# Editing a minibinder against a Micromonospora integrase

Our target is a tyrosine-type recombinase/integrase from Micromonospora, possibly just one domain of it.

Target sequence: MPEADPHILTVEEVDRLASNCGLADRVLVLLLAYGGLRIGEALPLGRRHIDLTNGRVVIADAVSELPGGPVIDTPKNHQRRALLVPAFVAELVGEHLATLPDDPDAFAFPGRQAHTAHRQQSYYGFRRRFVQAVAAAGLADVTPHNLRATHASWVADSHGVLVAARRLGHANANVTTRHYARAIDSRDAEVAAHLDNLGRIGSGTQRARKRREDGK

Starting binder: DIEERFMKNFSKRQIVRIIMMVQKAADNGDSDDEAVDKVVKKIRKYFPDYKGFDEDELVEFIRAIIEELKQ

In silico complex, binder last:
């Protein structure tokens, strides 16, 4: 079955979608679009994985559905990676975390009921609210996967395909946590700064164009 | 220069789709050779208007994407 081209959103469309979300879901939407995270990587994030001062998010192993640990075919050694997110995203993450208990082991996106607050938010609960936010934003056929594809498209436009591929990473690379912190590429900082400009003015291309026109 | 050649033959949307195909193959645990084979087959199937592209250049670029995914 042929796959259609990925649905790529504009900065304005992502902003509109995010604006139709509550704070926690808004942060998730922005992490996917501006950070390039998979939803399965974002939902299990703990407070300890987020360094607000540096805008750094450490993506831990998201493969937890297999029980029992060391099965020969178990993919428990998926790549751990770190990404820099735009400053405006980090600011919103900070607003969100301020509403939560100050426990480094707590989930950044806990369950939304009192009896589930000690667990990560479920994908299906997020997905249901996401579909509602898409409709409220006047958009159609948008999935969480499309936000990650959108991230890849934005990065490819500004920094090339290979940098976009690096931002997305893949699940089977082996990296120690110690080396992981040292391996953040300077290109990652450039991407984060570029995306920060893009997201803050809603039309980073418009802002860059206006600046050049003004200098004439 | 290999990225430049690839960008001349594919649109931005097609390039994003190719990156995502490679990532999916890697997520499934495919070897590099398996990932290349799967992506080349999908490109031939899904991009039927693509003609005359040097398959060796395509393979070279897919391998470069794989290497970047490994970091």
């Amino acid at each position: 079955m042929p796959e259609a081209d990925p649905h790529i959103l504009t900065v304005e469309e992502v902003d509109r979608l995010a604006s139709n979300c509550g704070l926690a879901d808004r942060v998730l939407v922005l992490l996917l679009a501006y950070g390039g995270l998979r939803i399965g990587e974002a939902l299990p994030l703990g407070r300890r994985h987020i360094d607000l001062t540096n805008g750094r998010v450490v993506i831990a192993d998201a493969v937890s559905e297999l029980p029992g640990g060391p099965v020969i075919d178990t993919p428990k050694n998926h790549q751990r990676r770190a990404l820099l997110v735009p400053a405006f995203v980090a600011e919103l993450v900070g607003e969100h975390l301020a509403t939560l208990p100050d426990d480094p082991d707590a989930f950044a996106f806990p369950g939304r009921q009192a009896h589930t607050a000690h667990r990560q938010q479920s994908y299906y609960g997020f997905r249901r609210r996401f579909v509602q936010a898409v409709a409220a934003a006047g958009l159609a056929d948008v999935t969480p996967h499309n936000l990650r594809a959108t991230h890849a498209s934005w990065v490819a436009d500004s920094h090339g395909v290979l940098v976009a591929a690096r931002r997305l990473g893949h699940a089977n690379a082996n990296v120690t946590t110690r080396h992981y912190a040292r391996a953040i590429d300077s290109r990652d900082a450039e991407v984060a700064a570029h995306l920060d400009n893009l997201g803050r003015i809603g039309s980073g291309t418009q802002r860059a164009r206006k600046r050049r026109e003004d200098g004439k | 220069d290999i990225e430049e050649r690839f960008m001349k033959n594919f649109s931005k949307r097609q390039i994003v789709r190719i990156i995502m195909m490679v990532q999916k193959a890697a997520d499934n645990g495919d070897s590099d050779d398996e990932a290349v084979d799967k992506v080349v087959k999908k490109i031939r199937k899904y991009f039927p208007d693509y003609k005359g592209f040097d398959e060796d250049e395509l393979v070279e670029f897919i391998r470069a994407i794989i290497e970047e995914l490994k970091q």

Every structure and binding outcome here is predicted by computation, not measured.

## 1. Position 70

We begin with arginine in place of Lys70, in the binder's fifth helix, and predicted affinity holds steady. Lysine grazes the target's His170 and Ala173, while arginine rests against His170. That closer contact brings no evident benefit, so the starting design remains our baseline.

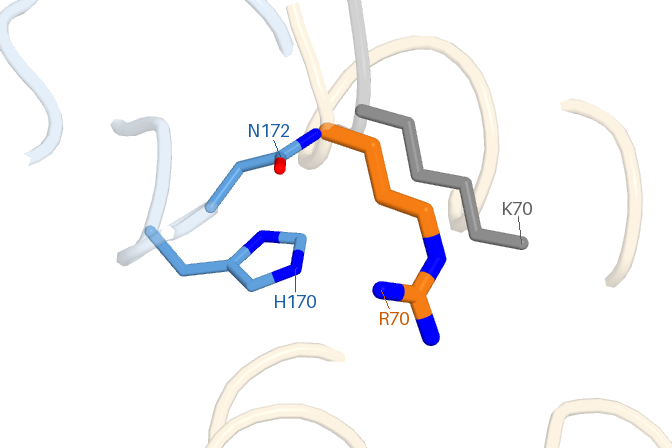
Arginine (orange) in place of Lys70 (gray), with the target's His170 and Asn172 (blue). In every panel, a dashed line is a polar contact in that particular model; the text goes by what most predictions agree on, which may be fewer bonds.

## 2. Position 68

With glutamine in place of Glu68, in the same helix, the mutant performs like the baseline in silico. It keeps the contact with the target's Leu162 and trades a salt bridge to Arg187 for contact with Arg166. The bridge seems dispensable, but we keep the baseline.

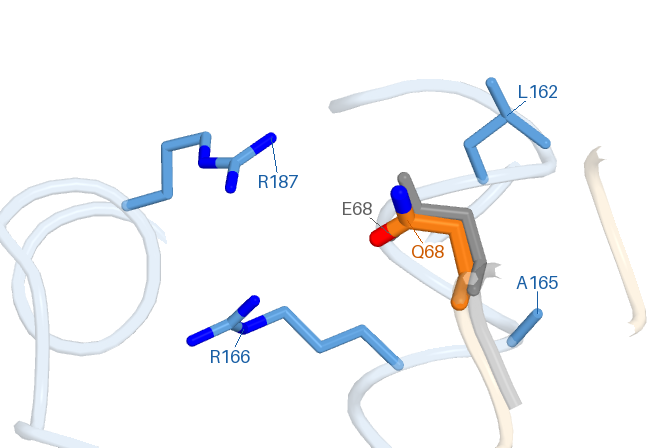
Glutamine in place of Glu68, with the target's Leu162, Arg166 and Arg187.

## 3. Position 12

Now we put leucine in place of Lys12, in the second helix, and predicted affinity falls sharply. Lysine forms a salt bridge with the target's Asp157, which leucine cannot do. The mutant cannot be placed reliably on the target, suggesting that this charge pair anchors the binder. Lysine stays.

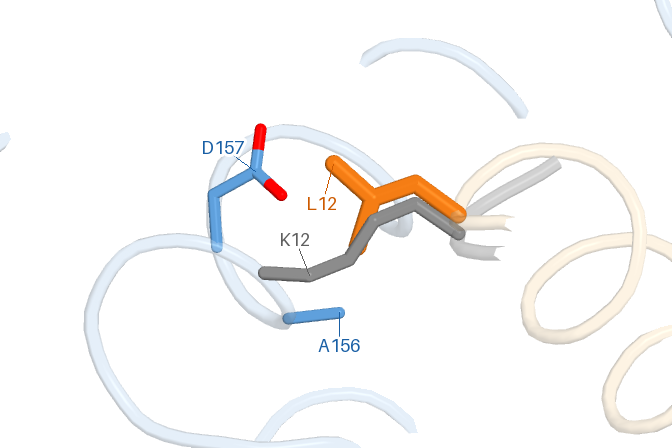
Leucine in place of Lys12, laid onto the earlier design's pose, with the target's Ala156 and Asp157.

## 4. Position 24

Tyrosine in place of Lys24, further along that helix, leaves predicted affinity about level. A salt bridge to the target's Glu3 disappears, and tyrosine finds no lasting partner. Evidently, salt bridges are not all equally valuable. We leave this edit behind.

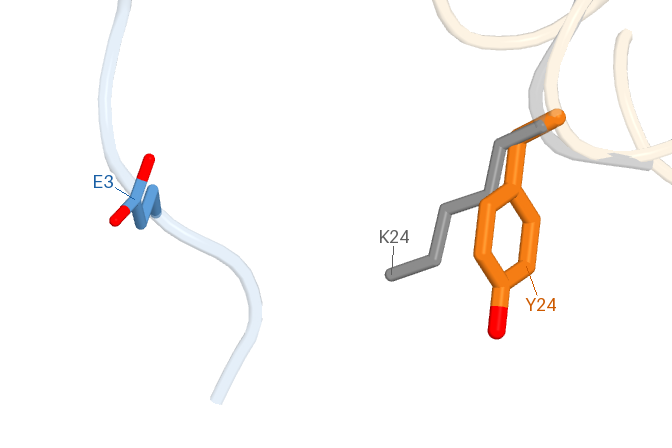
Tyrosine in place of Lys24, with the target's Glu3.

## 5. Position 71

At the binder's tail, asparagine in place of Gln71 is expected to bind about as well as the baseline. Glutamine lies against the target's Arg166, which the shorter amide only brushes. The contact appears to matter little, and the baseline stands.

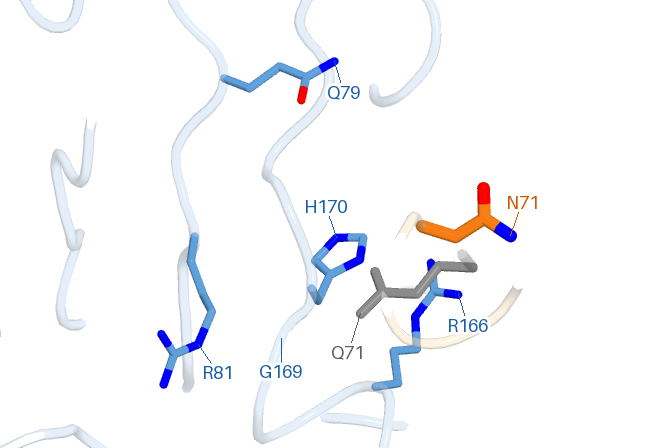
Asparagine in place of Gln71, with the target's Arg166, Gly169 and His170.

## 6. Position 68

With alanine in place of Glu68, predicted affinity increases. Alanine gives up the bridge to the target's Arg187 but still touches Leu162, and the binder's Glu3 gains contact with the target's Val161. Glutamine also removed the charge, to no effect, so the benefit may come from alanine's small size or its liking for helices. This becomes the baseline.

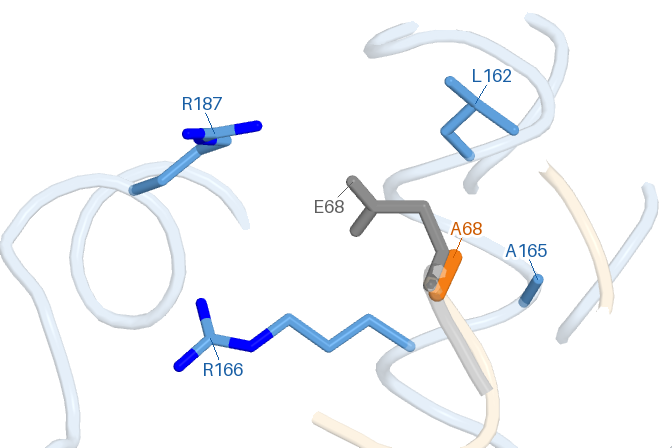
Alanine in place of Glu68, with the target's Leu162, Arg166 and Arg187.

## 7. Position 71

Glutamate in place of Gln71 makes no real difference to predicted affinity. You might expect an acid to pair with the target's Arg166, but it simply lies alongside, as glutamine does. We keep glutamine.

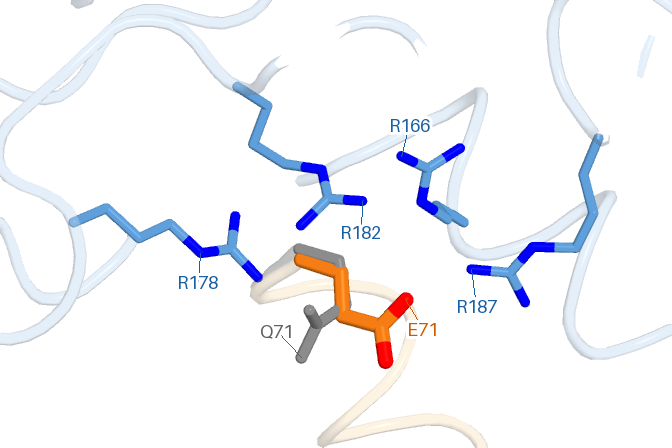
Glutamate in place of Gln71, with the target's Arg166, Arg178, Arg182 and Arg187.

## 8. Position 9

Next comes isoleucine in place of Asn9, in the first helix, and this mutant outperforms the baseline in silico. Neither residue has a steady hold on the target, so the effect is probably indirect. The binder's Phe6, Phe61 and Ala68 gain contacts with the target's Val161, Leu162 and Arg166, respectively, while other contacts with Val161 and Ile8 lapse. Perhaps the helices settle differently. We carry isoleucine forward.

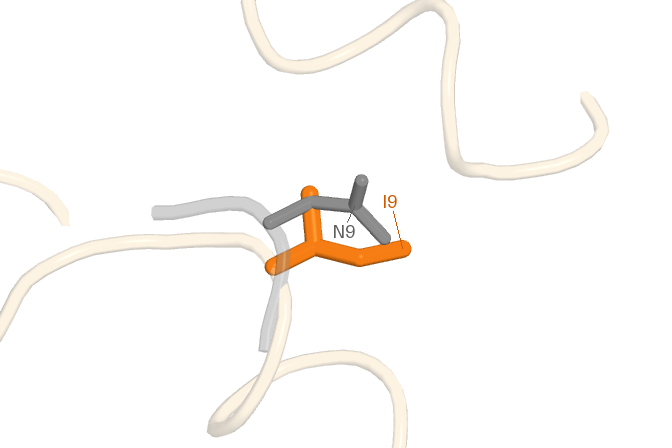
Isoleucine in place of Asn9, with no target residue close enough to draw.

## 9. Position 17

Predicted affinity is essentially unchanged with lysine in place of Arg17, in the second helix. Lysine loses a salt bridge to the target's Glu3 but preserves the hydrogen bond to its backbone and the bridge to Asp5. Either positive residue seems to suit this acidic stretch, and arginine stays.

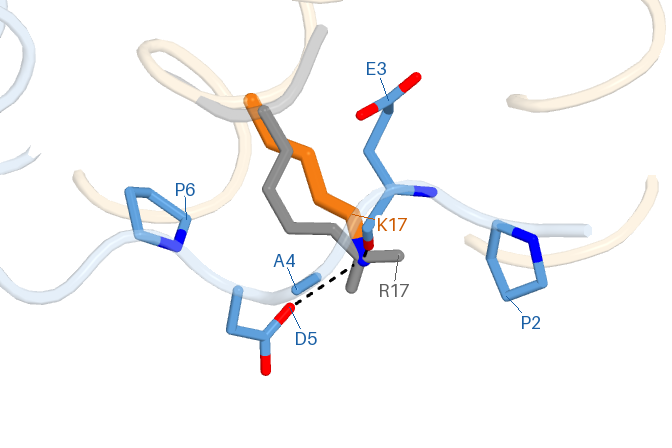
Lysine in place of Arg17, with the target's Glu3, Asp5 and Pro6.

## 10. Position 13

One turn earlier, lysine in place of Arg13 is expected to give a stronger binder. Both touch the target's Asp5, but lysine drops a hydrogen bond to the backbone of Pro6. Further away, the binder's Asp27 gains a backbone hydrogen bond with the target's Asn172. These contacts offer no clear explanation. The mutant is our new baseline.

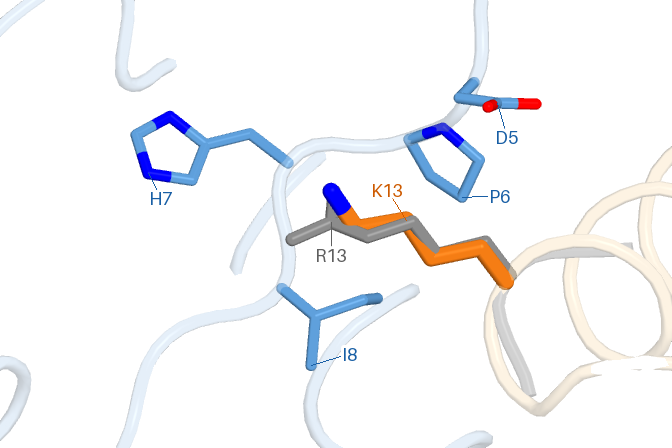
Lysine in place of Arg13, with the target's Asp5, Pro6 and Ile8.

## 11. Position 69

Back in the fifth helix, glutamine in place of Leu69 matches the baseline in silico. Both meet the target's Ala165, Gly169 and His170, and the mutant adds a hydrogen bond between its backbone and that of His170. This spot apparently tolerates a polar side chain, but we retain leucine.

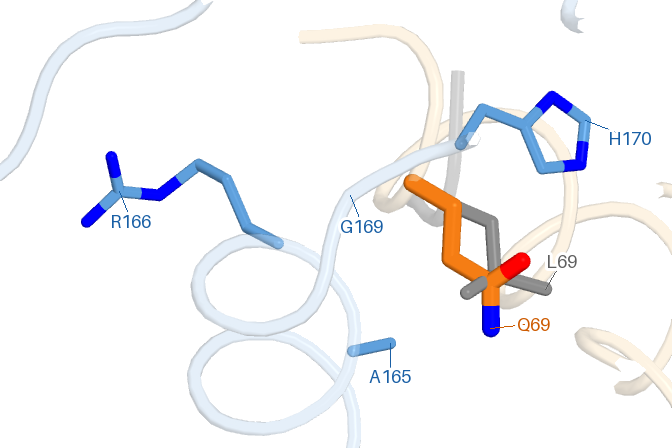
Glutamine in place of Leu69, with the target's Ala165, Gly169 and His170.

## 12. Position 15

When we try glutamine in place of Ile15, in the second helix, predicted affinity rises. Both residues lean on the target's Val161, and the binder's Met20 loses contact with the target's Arg148, so the contacts do not account for the gain. Unbranched glutamine may simply sit better in the helix. We adopt it.

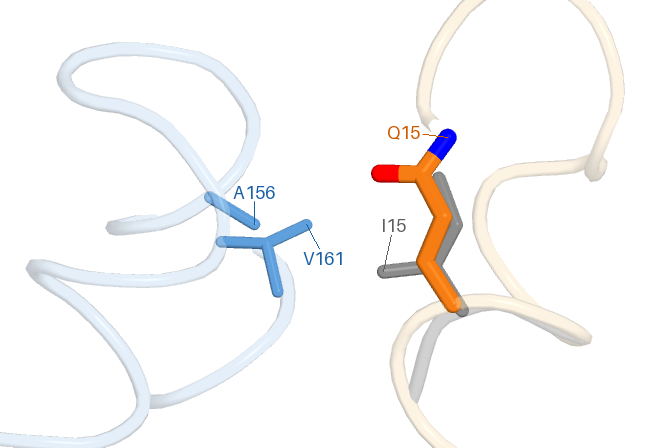
Glutamine in place of Ile15, with the target's Ala156 and Val161.

## 13. Position 23

Glutamate in place of Gln23, also in the second helix, is expected to make a weaker binder. Glutamine hydrogen-bonds to the target's Arg148 and touches His170. Glutamate forms salt bridges with Arg38 and Arg148, but the binder's residues 23, 26, 27 and 69 all lose contacts along the target's loop from Gly169 to Ala171. The new bridges seem not to repay that loss, so glutamine stays.

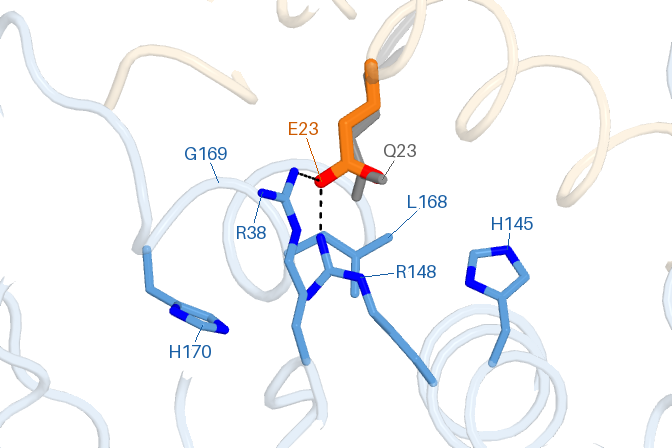
Glutamate in place of Gln23, with the target's Arg38, Arg148, Gly169 and His170.

## 14. Position 3

With tyrosine in place of the binder's Glu3, in the first helix, predicted affinity decreases steeply. Glutamate touches the target's Gly160 and Leu162 and hydrogen-bonds to the backbone of Val161 and Leu162. Tyrosine keeps only the Leu162 contact, and the binder's Met7 and Phe61 lose contacts too. Glutamate probably caps the start of this target helix, and we keep it.

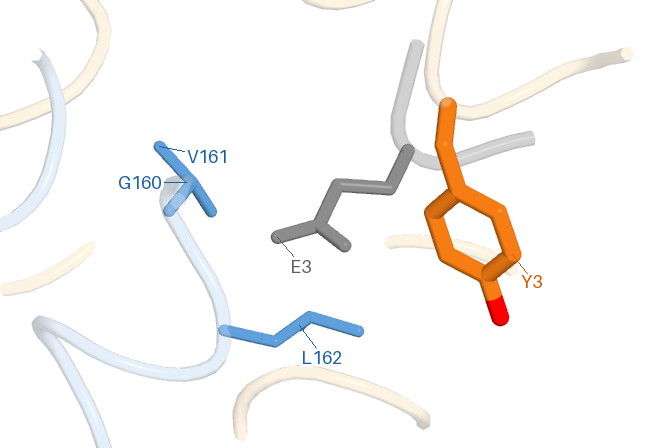
Tyrosine in place of the binder's Glu3, with the target's Gly160, Val161 and Leu162.

## 15. Position 7

A turn along, asparagine in place of Met7 underperforms in silico. Methionine covers the target's Gly160 and Val161, whereas asparagine hardly reaches Val161. The binder's Glu3 also lets go of the target's Leu162. A long, nonpolar side chain seems to support this corner, so the baseline is unchanged.

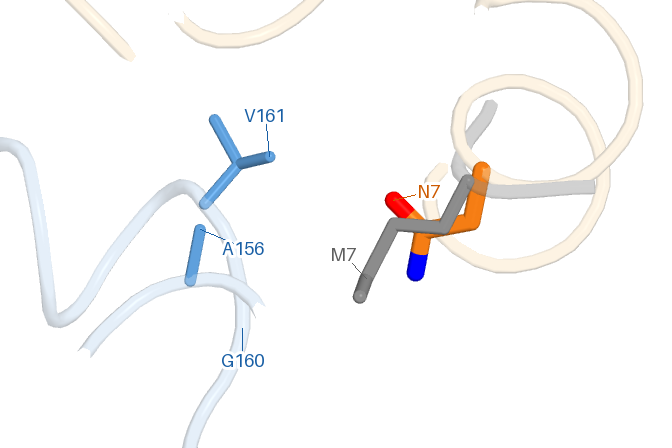
Asparagine in place of Met7, with the target's Ala156, Gly160 and Val161.

## 16. Position 3

Arginine in place of the binder's Glu3 is expected to yield a much weaker binder. It just skims the target's Leu162, and both backbone hydrogen bonds vanish. As with tyrosine, the likely cause is the missing carboxylate, which suits the exposed amide groups at a helix's start. Glutamate remains.

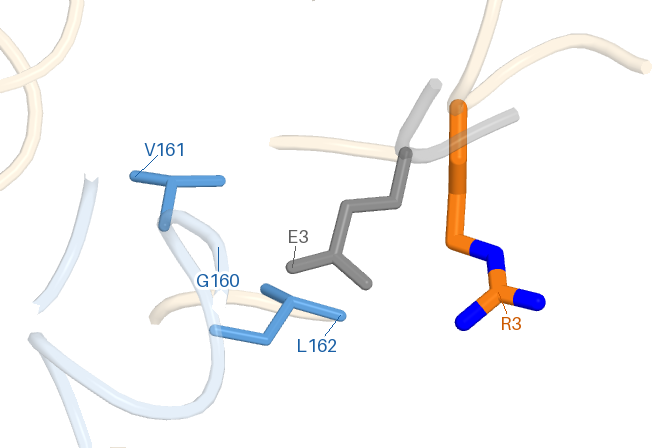
Arginine in place of the binder's Glu3, with the target's Gly160, Val161 and Leu162.

## 17. Position 17

We revisit lysine in place of Arg17 on the present baseline, and predicted affinity again holds level. The bridge to the target's Asp5 and the hydrogen bond to the backbone of its Glu3 both survive. We stay with arginine.

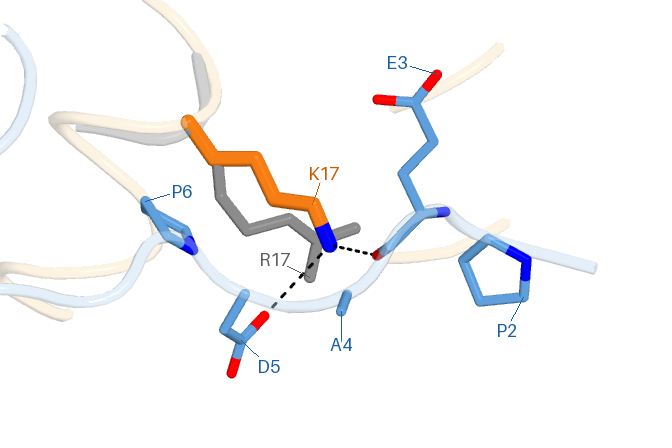
Lysine in place of Arg17, with the target's Glu3, Asp5 and Pro6.

## 18. Position 61

With tyrosine in place of Phe61, in the fifth helix, predicted affinity falls. Both rings touch the target's Val161 and Leu162, but the binder's Glu3 loses its packing against Leu162. The added hydroxyl may be unwelcome in this nonpolar patch, and we keep phenylalanine.

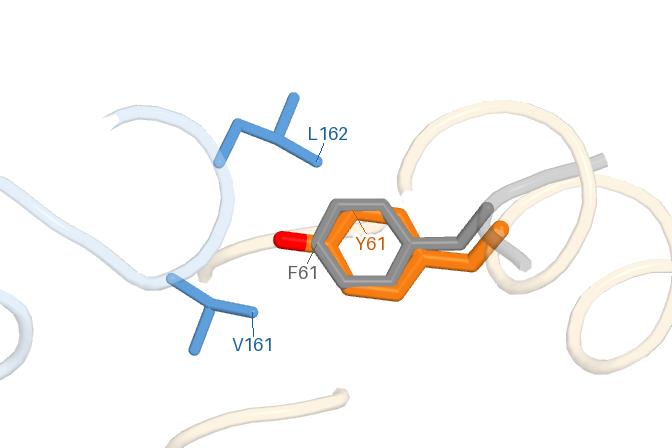
Tyrosine in place of Phe61, with the target's Val161 and Leu162.

## What this target wants

The best design overall comes from mutant 12 and carries Ile9, Lys13, Gln15 and Ala68. It is expected to be a much stronger binder than the starting design, and its interface is modelled with confidence.

Final binder: DIEERFMKIFSKKQQVRIIMMVQKAADNGDSDDEAVDKVVKKIRKYFPDYKGFDEDELVEFIRAIIEALKQ

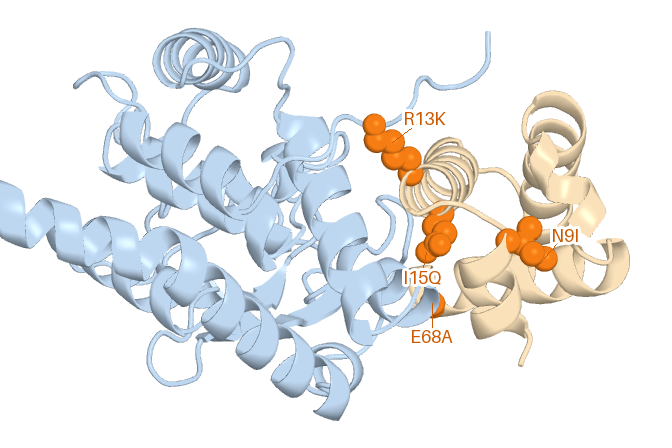
The final complex, with the target pale blue, the binder pale orange and the side chains that differ from the start as orange spheres.

The predictions favor two anchors on the binder: glutamate at position 3 for the target's backbone at Val161 and Leu162, and lysine at 12 for its Asp157. Around the target's Val161 and Leu162, they favor nonpolar Met7 and Phe61, a small Ala68 and, less obviously, Gln15. Isoleucine at 9 and lysine at 13 also help, for uncertain reasons.

Along the binder's second helix, position 17 accepts either positive residue opposite the target's Asp5, while neutral Gln23 suits the target's Arg148 and neighboring loop. The binder's Val16, Ile19 and Met20 provide nonpolar packing, and its Asp27 pairs with the target's Arg38, though these four go untested.

The predictions argue against replacing either anchor, adding polarity at 7 or 61, or placing an acid at 23. Extra salt bridges alone do not promise a better design.